Editing an antibody Fv against the HopJ effector

The target is the HopJ type III effector protein of Halopseudomonas formosensis.

Target sequence: MTLTAEQFKSRLGTPQHRFADTLAFIEQHYHYQPSGFHNGPLYNSAEQNQGSCRLLAMAQDLGLDTQQALHCFAEHYQGVLDDPTGSEHANIRTLMQHGLEAVRFDRPPLTRR

Starting Fv, with each chain numbered sequentially: VH: EVQLQQSGAELVKPGASVKLSCTASGFTVTLYFMHWVKQRPEQGLEWIGRIYLSFGSTKYDPKFQGKATITADTSSNSAYLQLSSLTSEDTAVYYCSRGLVSFLLDYWGQGTLVTVSA VL: DIQMTQSPSSLSASLGGKVTITCKASQDIKTIFAWYQHKPGKGPRLLIHYGSKLAPGIPSRFSGSGSGRDYSFSISNLEPEDIATYYCLQGVRLVTFGGGTKLEIK

A model of the two together, with the target as the first chain:
Amino acid sequence: MTLTAEQFKSRLGTPQHRFADTLAFIEQHYHYQPSGFHNGPLYNSAEQNQGSCRLLAMAQDLGLDTQQALHCFAEHYQGVLDDPTGSEHANIRTLMQHGLEAVRFDRPPLTRR
Amino acid sequence: EVQLQQSGAELVKPGASVKLSCTASGFTVTLYFMHWVKQRPEQGLEWIGRIYLSFGSTKYDPKFQGKATITADTSSNSAYLQLSSLTSEDTAVYYCSRGLVSFLLDYWGQGTLVTVSA
Amino acid sequence: DIQMTQSPSSLSASLGGKVTITCKASQDIKTIFAWYQHKPGKGPRLLIHYGSKLAPGIPSRFSGSGSGRDYSFSISNLEPEDIATYYCLQGVRLVTFGGGTKLEIK
Repeated sequence: MTLTAEQFKSRLGTPQHRFADTLAFIEQHYHYQPSGFHNGPLYNSAEQNQGSCRLLAMAQDLGLDTQQALHCFAEHYQGVLDDPTGSEHANIRTLMQHGLEAVRFDRPPLTRR
Repeated sequence: EVQLQQSGAELVKPGASVKLSCTASGFTVTLYFMHWVKQRPEQGLEWIGRIYLSFGSTKYDPKFQGKATITADTSSNSAYLQLSSLTSEDTAVYYCSRGLVSFLLDYWGQGTLVTVSA
Repeated sequence: DIQMTQSPSSLSASLGGKVTITCKASQDIKTIFAWYQHKPGKGPRLLIHYGSKLAPGIPSRFSGSGSGRDYSFSISNLEPEDIATYYCLQGVRLVTFGGGTKLEIK
């Protein structure tokens, strides 16, 4: 079922919303091309972390705040909260510290359908 | 704008219970941690615990296990602190706060004074 | 359980001066750490997060540094509105405040 942007936003933070649902929303509404990107001080090449690339670009396009963007990672964000001193999910941990405003793309990875 | 409005001062007898409320505006409580913090007269801040409805998580400092119960309600957009079996040690100002990423308490309520007096 | 030792418990300083407050954690807290200002009659105010980053709207005369177990907080160019109690906080799994530092202006 295709969600509107407002329906998608209303699902954030519910137990029903999973990371795969974030990716499905992006695929339904955007054409995607790989891109390198900076998440604060953390650089990702166009061959790395392209789930995060899509998610962060969609979050900026929809005007989400950082907390909403973190909830787009869903169960992976919860995993980071459960392991606060860990090193896995570097893009989530960096987003927590530097905010969505510190994300920059080498080229636009998403265009609206 | 983000605001946290706490319920009014309480005067209660030892052995009773009290339930304090904290109503949020400008955000939904489900997307954030909601914290409770205690300050006794002339003392420092003590963290009581937090609730995060999105992930079904409630955590307490061990000192407050059995004393405090934290709940939240999406329909009223509010968090609550219940204190049981009150003693003079529970006389304090109680603050609610919104938490980012589990520990960044970025907005705070005005505080609620609870006085426990025979 | 992570203990936070905040020093000093009180401080006196002159207007326009500089003060430094420290917190030491009982273990490495990986900058999961913040500084708060608390004035009577108001809720506390977040000043510094992740050890060194200014919270929105906080003047640059406030600063923080540190890593691992050892963290410092400074106020330069002291103003009368800086009279307050200051607290550090760690948030690794549970939250712990430091004991607080009362700042007075003499």

Every structure and effect described here comes from computational prediction, not measurement.

The first round makes VH Leu31Trp/Ser102Gly, and the computed effect on binding is negative. VH Leu31 packs against target His71 and forms backbone hydrogen bonds to target Gln67 and His71. Tryptophan keeps the Gln67 bond and reaches target Leu12, but gives up His71. Glycine removes a marginal contact with target Leu81, while VH Tyr32 gains a hydrogen bond to target Asp65. Losing His71 may be the cost, though either edit could contribute. The starting Fv remains the working design.

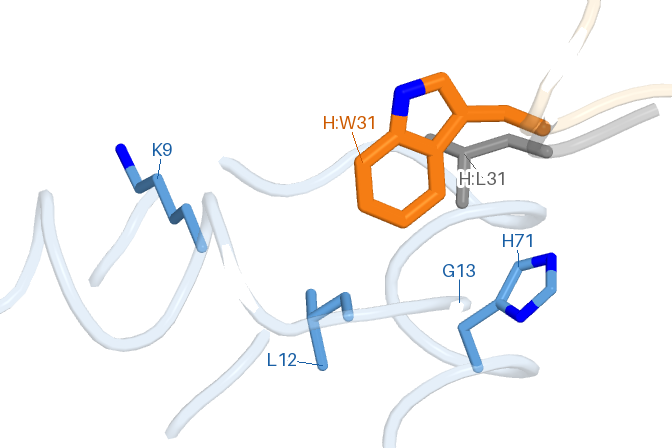
VH Leu31Trp, with the old side chain in gray, the new one in orange, and target Lys9, Leu12, Gly13 and His71 in blue. In every panel, a dashed line is a polar contact in that particular model; the discussion ignores those that don't recur across predictions.

For the VH Leu31Asp variant, predicted affinity declines sharply. The variant cannot be placed reliably on the target, so its contacts are unknown. A short, charged side chain is probably a poor substitute for the nonpolar surface that leucine lays against target His71.

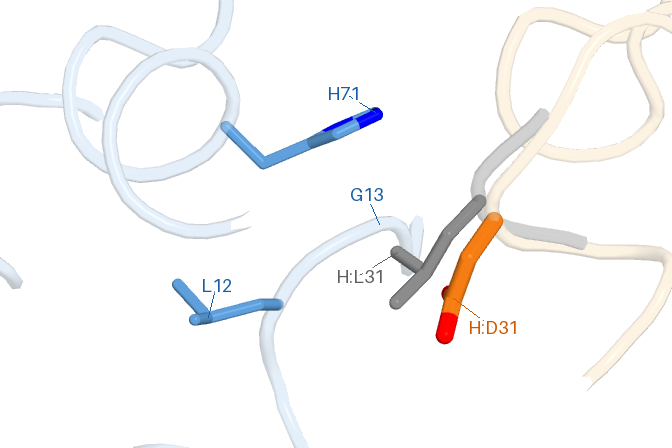
VH Leu31Asp, overlaid on the working design's pose, with target Leu12, Gly13 and His71.

The model suggests that VH Phe55Thr leaves affinity far lower than before. The phenyl ring lies against target His71, Tyr77, Gln78 and Leu81, and no dependable complex emerges without it. Threonine is likely too small and polar to cover this helical patch.

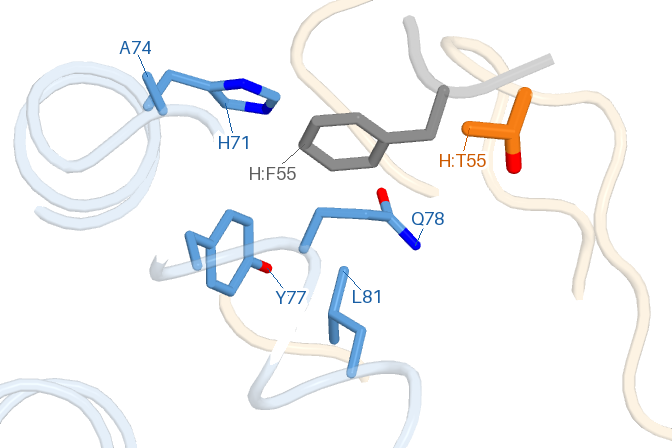
VH Phe55Thr beside target His71, Tyr77, Gln78 and Leu81.

VL Ile32Ala is predicted to bind much worse than the working design. Isoleucine rests on target Pro84, whereas alanine makes no lasting contact, and VL Val92 also loses its hold on target Thr85. This target loop seems to need more hydrocarbon than a methyl group supplies.

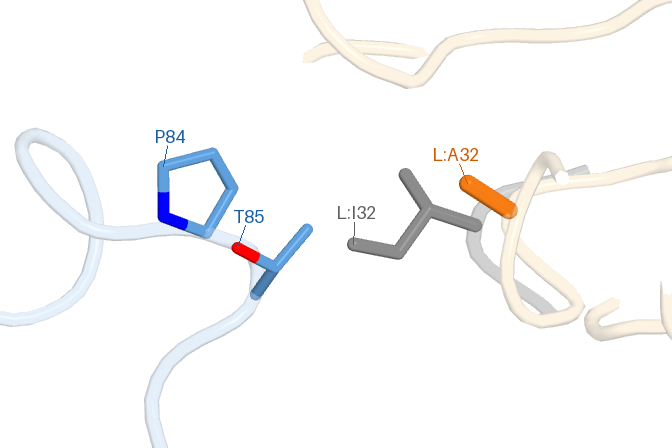
VL Ile32Ala beside target Pro84 and Thr85.

The expected consequence of VH Phe55Pro/VL Ile32Phe is greatly weakened binding, with no reliable bound structure. Proline removes the aromatic ring from the patch around target Tyr77 and constrains the backbone, while phenylalanine adds bulk where isoleucine meets target Pro84. Their effects cannot be separated.

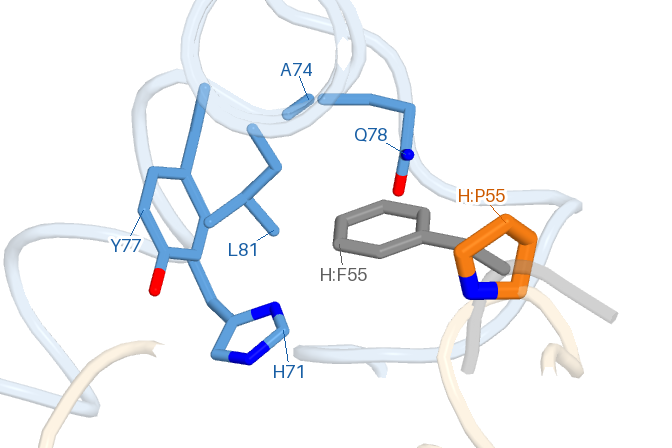
VH Phe55Pro beside target His71, Tyr77, Gln78 and Leu81.

Computed against the working design, VH Tyr32Leu is strongly negative for binding. The tyrosine packs against target Gln67, and the leucine variant's placement is uncertain. A flat ring may suit the glutamine side chain better than a branched aliphatic group does.

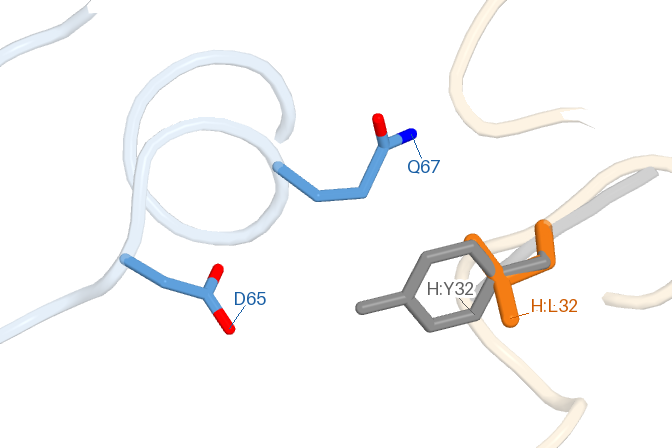
VH Tyr32Leu beside target Asp65 and Gln67.

With VL His49Arg/Val92Tyr, modelled affinity falls steeply. VL His49, a framework residue, only grazes target Gln97, and VL Val92 sits against target Thr85. Both replacements are larger and might crowd the interface, but there is no trustworthy structure to implicate either.

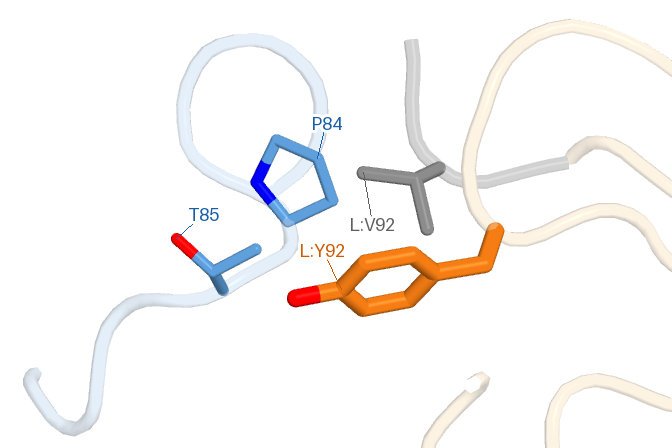
VL Val92Tyr beside target Pro84 and Thr85.

The prediction for VL Lys30Glu puts affinity far below that of the working design. Lysine leans on target Thr85, while the variant finds no convincing position. No salt bridge is seen for this lysine, so the loss of its long aliphatic stem may matter as much as the charge reversal.

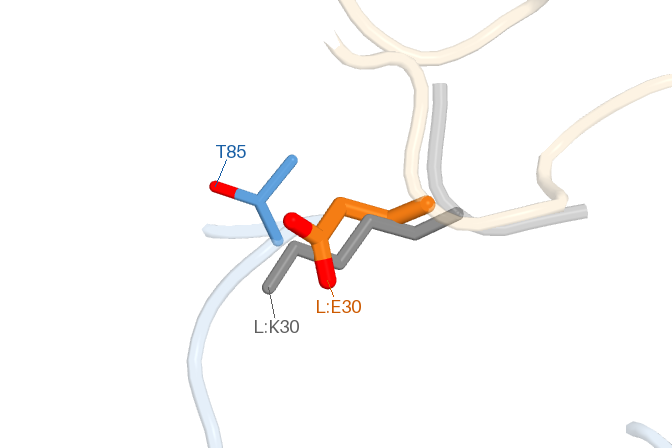
VL Lys30Glu beside target Thr85.

VH Ser54Ala is modelled as a better binder than the working design. Serine both touches target Gly13 and hydrogen bonds to its backbone, and alanine keeps only the packing. A hydroxyl must shed water to enter an interface, and this bond may not repay that cost. Neighboring contacts also differ in the alanine variant: VH Tyr52 hydrogen bonds to target Gln78 as well as His71, and VH Phe55 lies against target Pro15 and Gln78. The edit is carried forward into the working design.

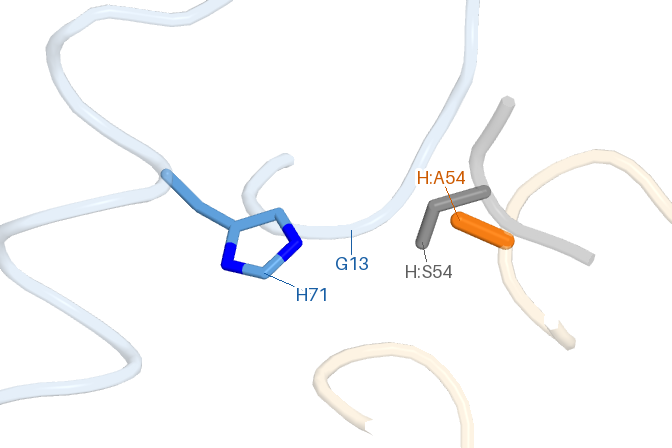
VH Ser54Ala beside target Gly13 and His71.

The predicted result of VH Phe55Tyr/Val101Tyr is much weaker binding. One edit adds a hydroxyl to the ring touching target Pro15 and Gln78, and the other puts a large ring where valine meets target Met96. Crowding or a buried polar group could be responsible, but the complex is too uncertain to tell.

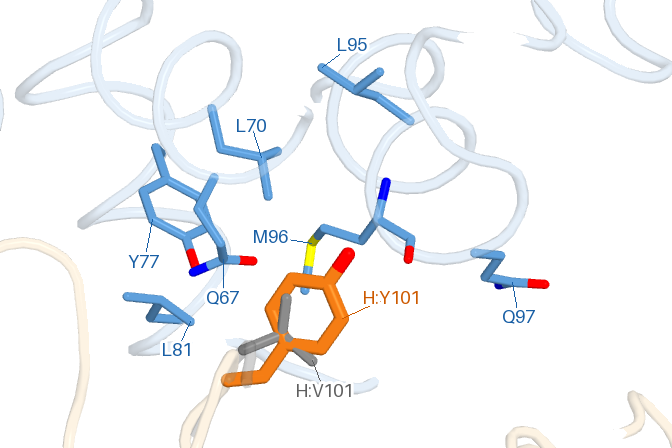
VH Val101Tyr, overlaid on the working design's pose, with target residues including Tyr77, Leu81 and Met96.

VH Phe33Trp/VL Ile32Tyr computes as strongly unfavorable for binding and yields no credible arrangement. In the working design, VH Phe33 covers target Leu81, and VL Ile32 spans target Pro84 and Thr85. Both edits enlarge side chains already in contact, which suggests that at least one site has little spare room.

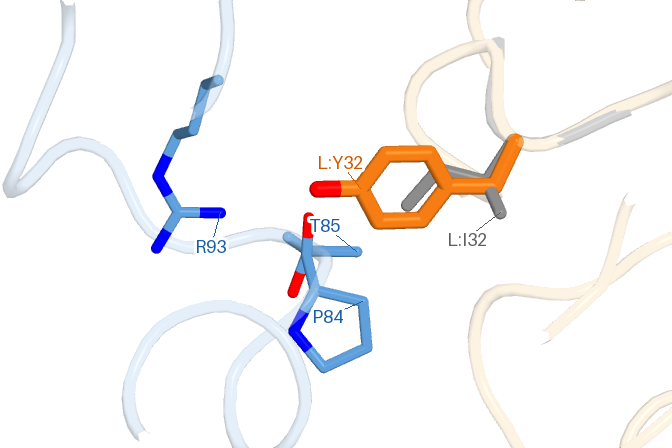
VL Ile32Tyr, overlaid on the working design's pose, with target Pro84, Thr85 and Arg93.

For VH Tyr52Leu/VL Tyr50Glu, expected affinity drops a long way. VH Tyr52 hydrogen bonds to target His71 and Gln78 and packs against Gln78 and Leu81, whereas leucine, lacking a hydroxyl, merely touches His71. At VL position 50, contact moves from target Gln97 to His98. The whole Fv shifts, separating VH Thr30, Phe55 and Leu100 from target Gly13, Pro15 and Gln67, respectively. One or both tyrosines probably help set its orientation.

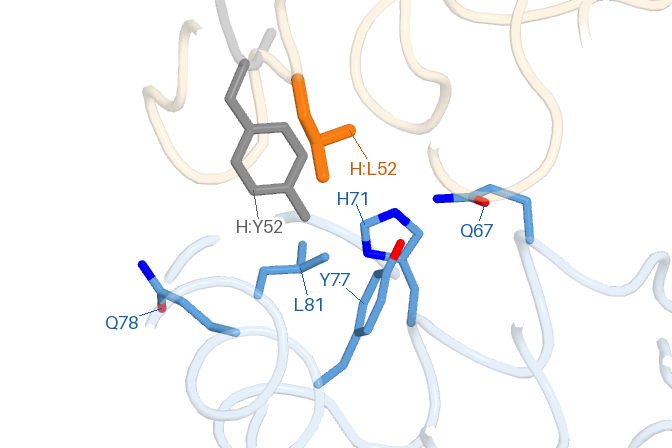
VH Tyr52Leu beside target Gln67, His71, Tyr77, Gln78 and Leu81.

The model indicates that VH Leu31Trp, now made alone, leaves affinity much lower. Tryptophan retains leucine's packing against target Leu12, Gln68 and His71 and adds Lys9, but the backbone hydrogen bond to target Gln67 disappears. VH Thr30 leaves target Gly13, and VH Tyr52 trades its bond and packing with target Gln78 for packing against His71. VH Tyr32 again bonds to target Asp65. In both rounds with this tryptophan, new contacts come at the expense of established ones, suggesting that the ring is too bulky here.

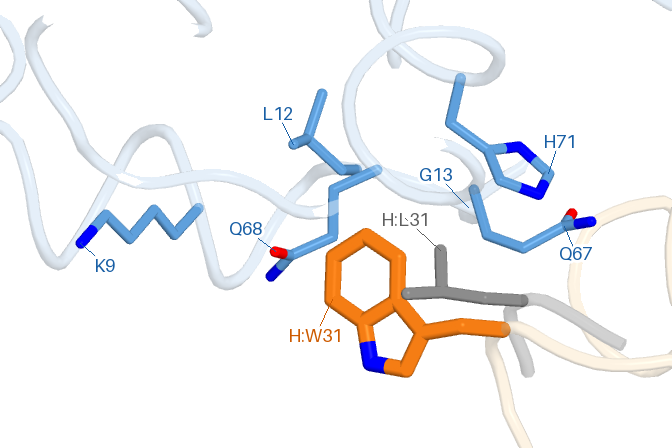
VH Leu31Trp beside target Lys9, Leu12, Gly13, Gln67, Gln68 and His71.

VL Ile32Leu is predicted to bind about as well as the working design. Leucine keeps the contact with target Pro84 and lets go of Thr85, so a similar nonpolar volume appears sufficient. The working design retains isoleucine.

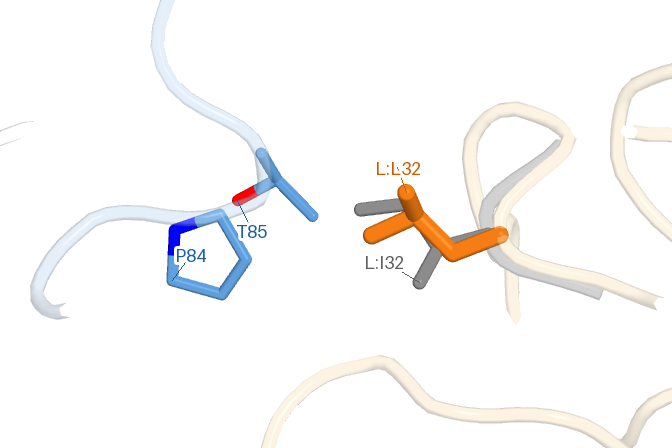
VL Ile32Leu beside target Pro84 and Thr85.

The computed consequence of VH Leu31Ile/Tyr52Trp is severely weakened binding, and the bound geometry is unresolved. Isoleucine branches next to the backbone that bonds to target Gln67, and tryptophan lacks the hydroxyl suited to target His71 and Gln78. Either change could account for the loss.

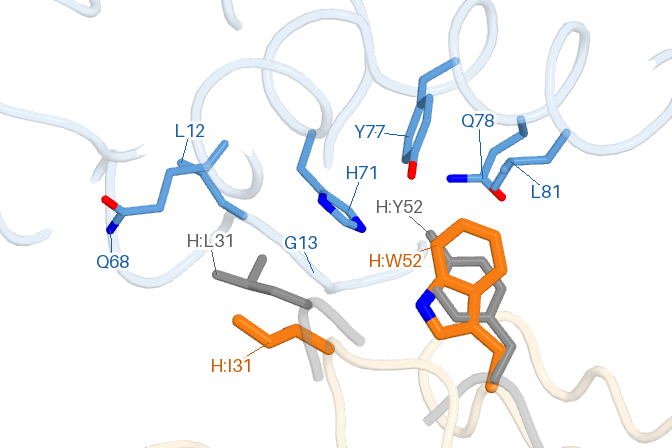
VH Leu31Ile/Tyr52Trp, overlaid on the working design's pose, with target residues including Leu12, Gln68, His71 and Gln78.

Computed against the working design, VL His49Thr/Val95Ser is positive for binding. VL His49 only brushes target Gln97, and threonine makes no persistent contact. Neither valine nor serine at VL position 95 steadily touches the target. Elsewhere, VH Val101, VL Ile32 and VL Lys53 lose their packing against target Met96, Pro84 and His98, respectively. The contacts do not explain the gain, and neither edit can be credited alone. Both are carried forward.

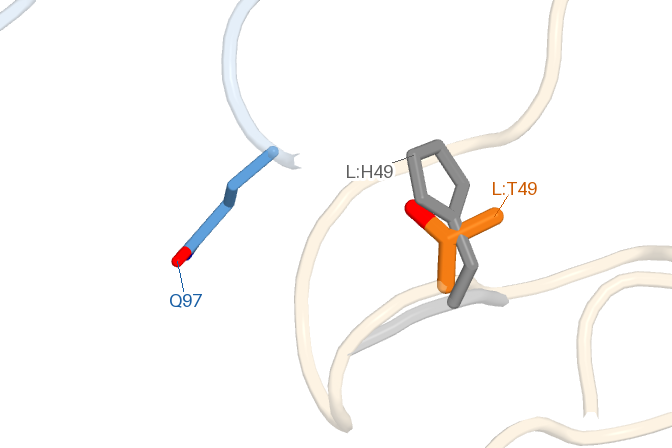
VL His49Thr beside target Gln97.

The best design overall combines VH Ser54Ala with VL His49Thr/Val95Ser. It is predicted to bind far better than the starting Fv, and its interface is modelled with confidence.

Final design: VH: EVQLQQSGAELVKPGASVKLSCTASGFTVTLYFMHWVKQRPEQGLEWIGRIYLAFGSTKYDPKFQGKATITADTSSNSAYLQLSSLTSEDTAVYYCSRGLVSFLLDYWGQGTLVTVSA VL: DIQMTQSPSSLSASLGGKVTITCKASQDIKTIFAWYQHKPGKGPRLLITYGSKLAPGIPSRFSGSGSGRDYSFSISNLEPEDIATYYCLQGVRLSTFGGGTKLEIK

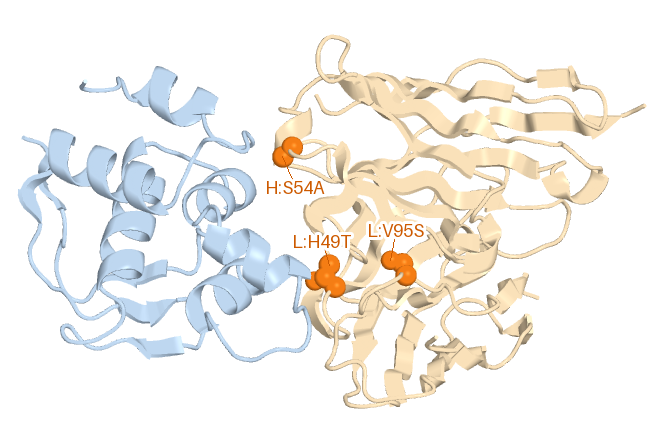
The final complex, with the target in pale blue, the Fv in pale orange, and side chains that differ from the start as orange spheres.

The predictions favor a binder that meets the target's helical surface with closely fitted aromatic and aliphatic side chains. VH position 31 suits leucine, which packs against target Leu12, Gln68 and His71 while its backbone bonds to Gln67. VH Tyr32 and Phe55 supply rings for target Gln67 and for Pro15 and Gln78, respectively. VH Phe33 covers target Leu81, and VH Tyr52 bonds to target His71 and Gln78, although these two were changed only in paired edits. Opposite target Gly13, VH position 54 favors a small nonpolar alanine over serine.

On VL, the favored design keeps Lys30 and Val92 against target Thr85, and Tyr50 against target Met96 and Gln97. It also carries VL Thr49 and Ser95 as a pair. VL position 32 does best with isoleucine or leucine, even though its Pro84 contact is absent from the final complex. The predictions argue against acidic residues at VH 31 or VL 30, against shrinking VH 32, VH 55 or VL 32, and against adding bulky rings that reach new partners by disturbing existing contacts.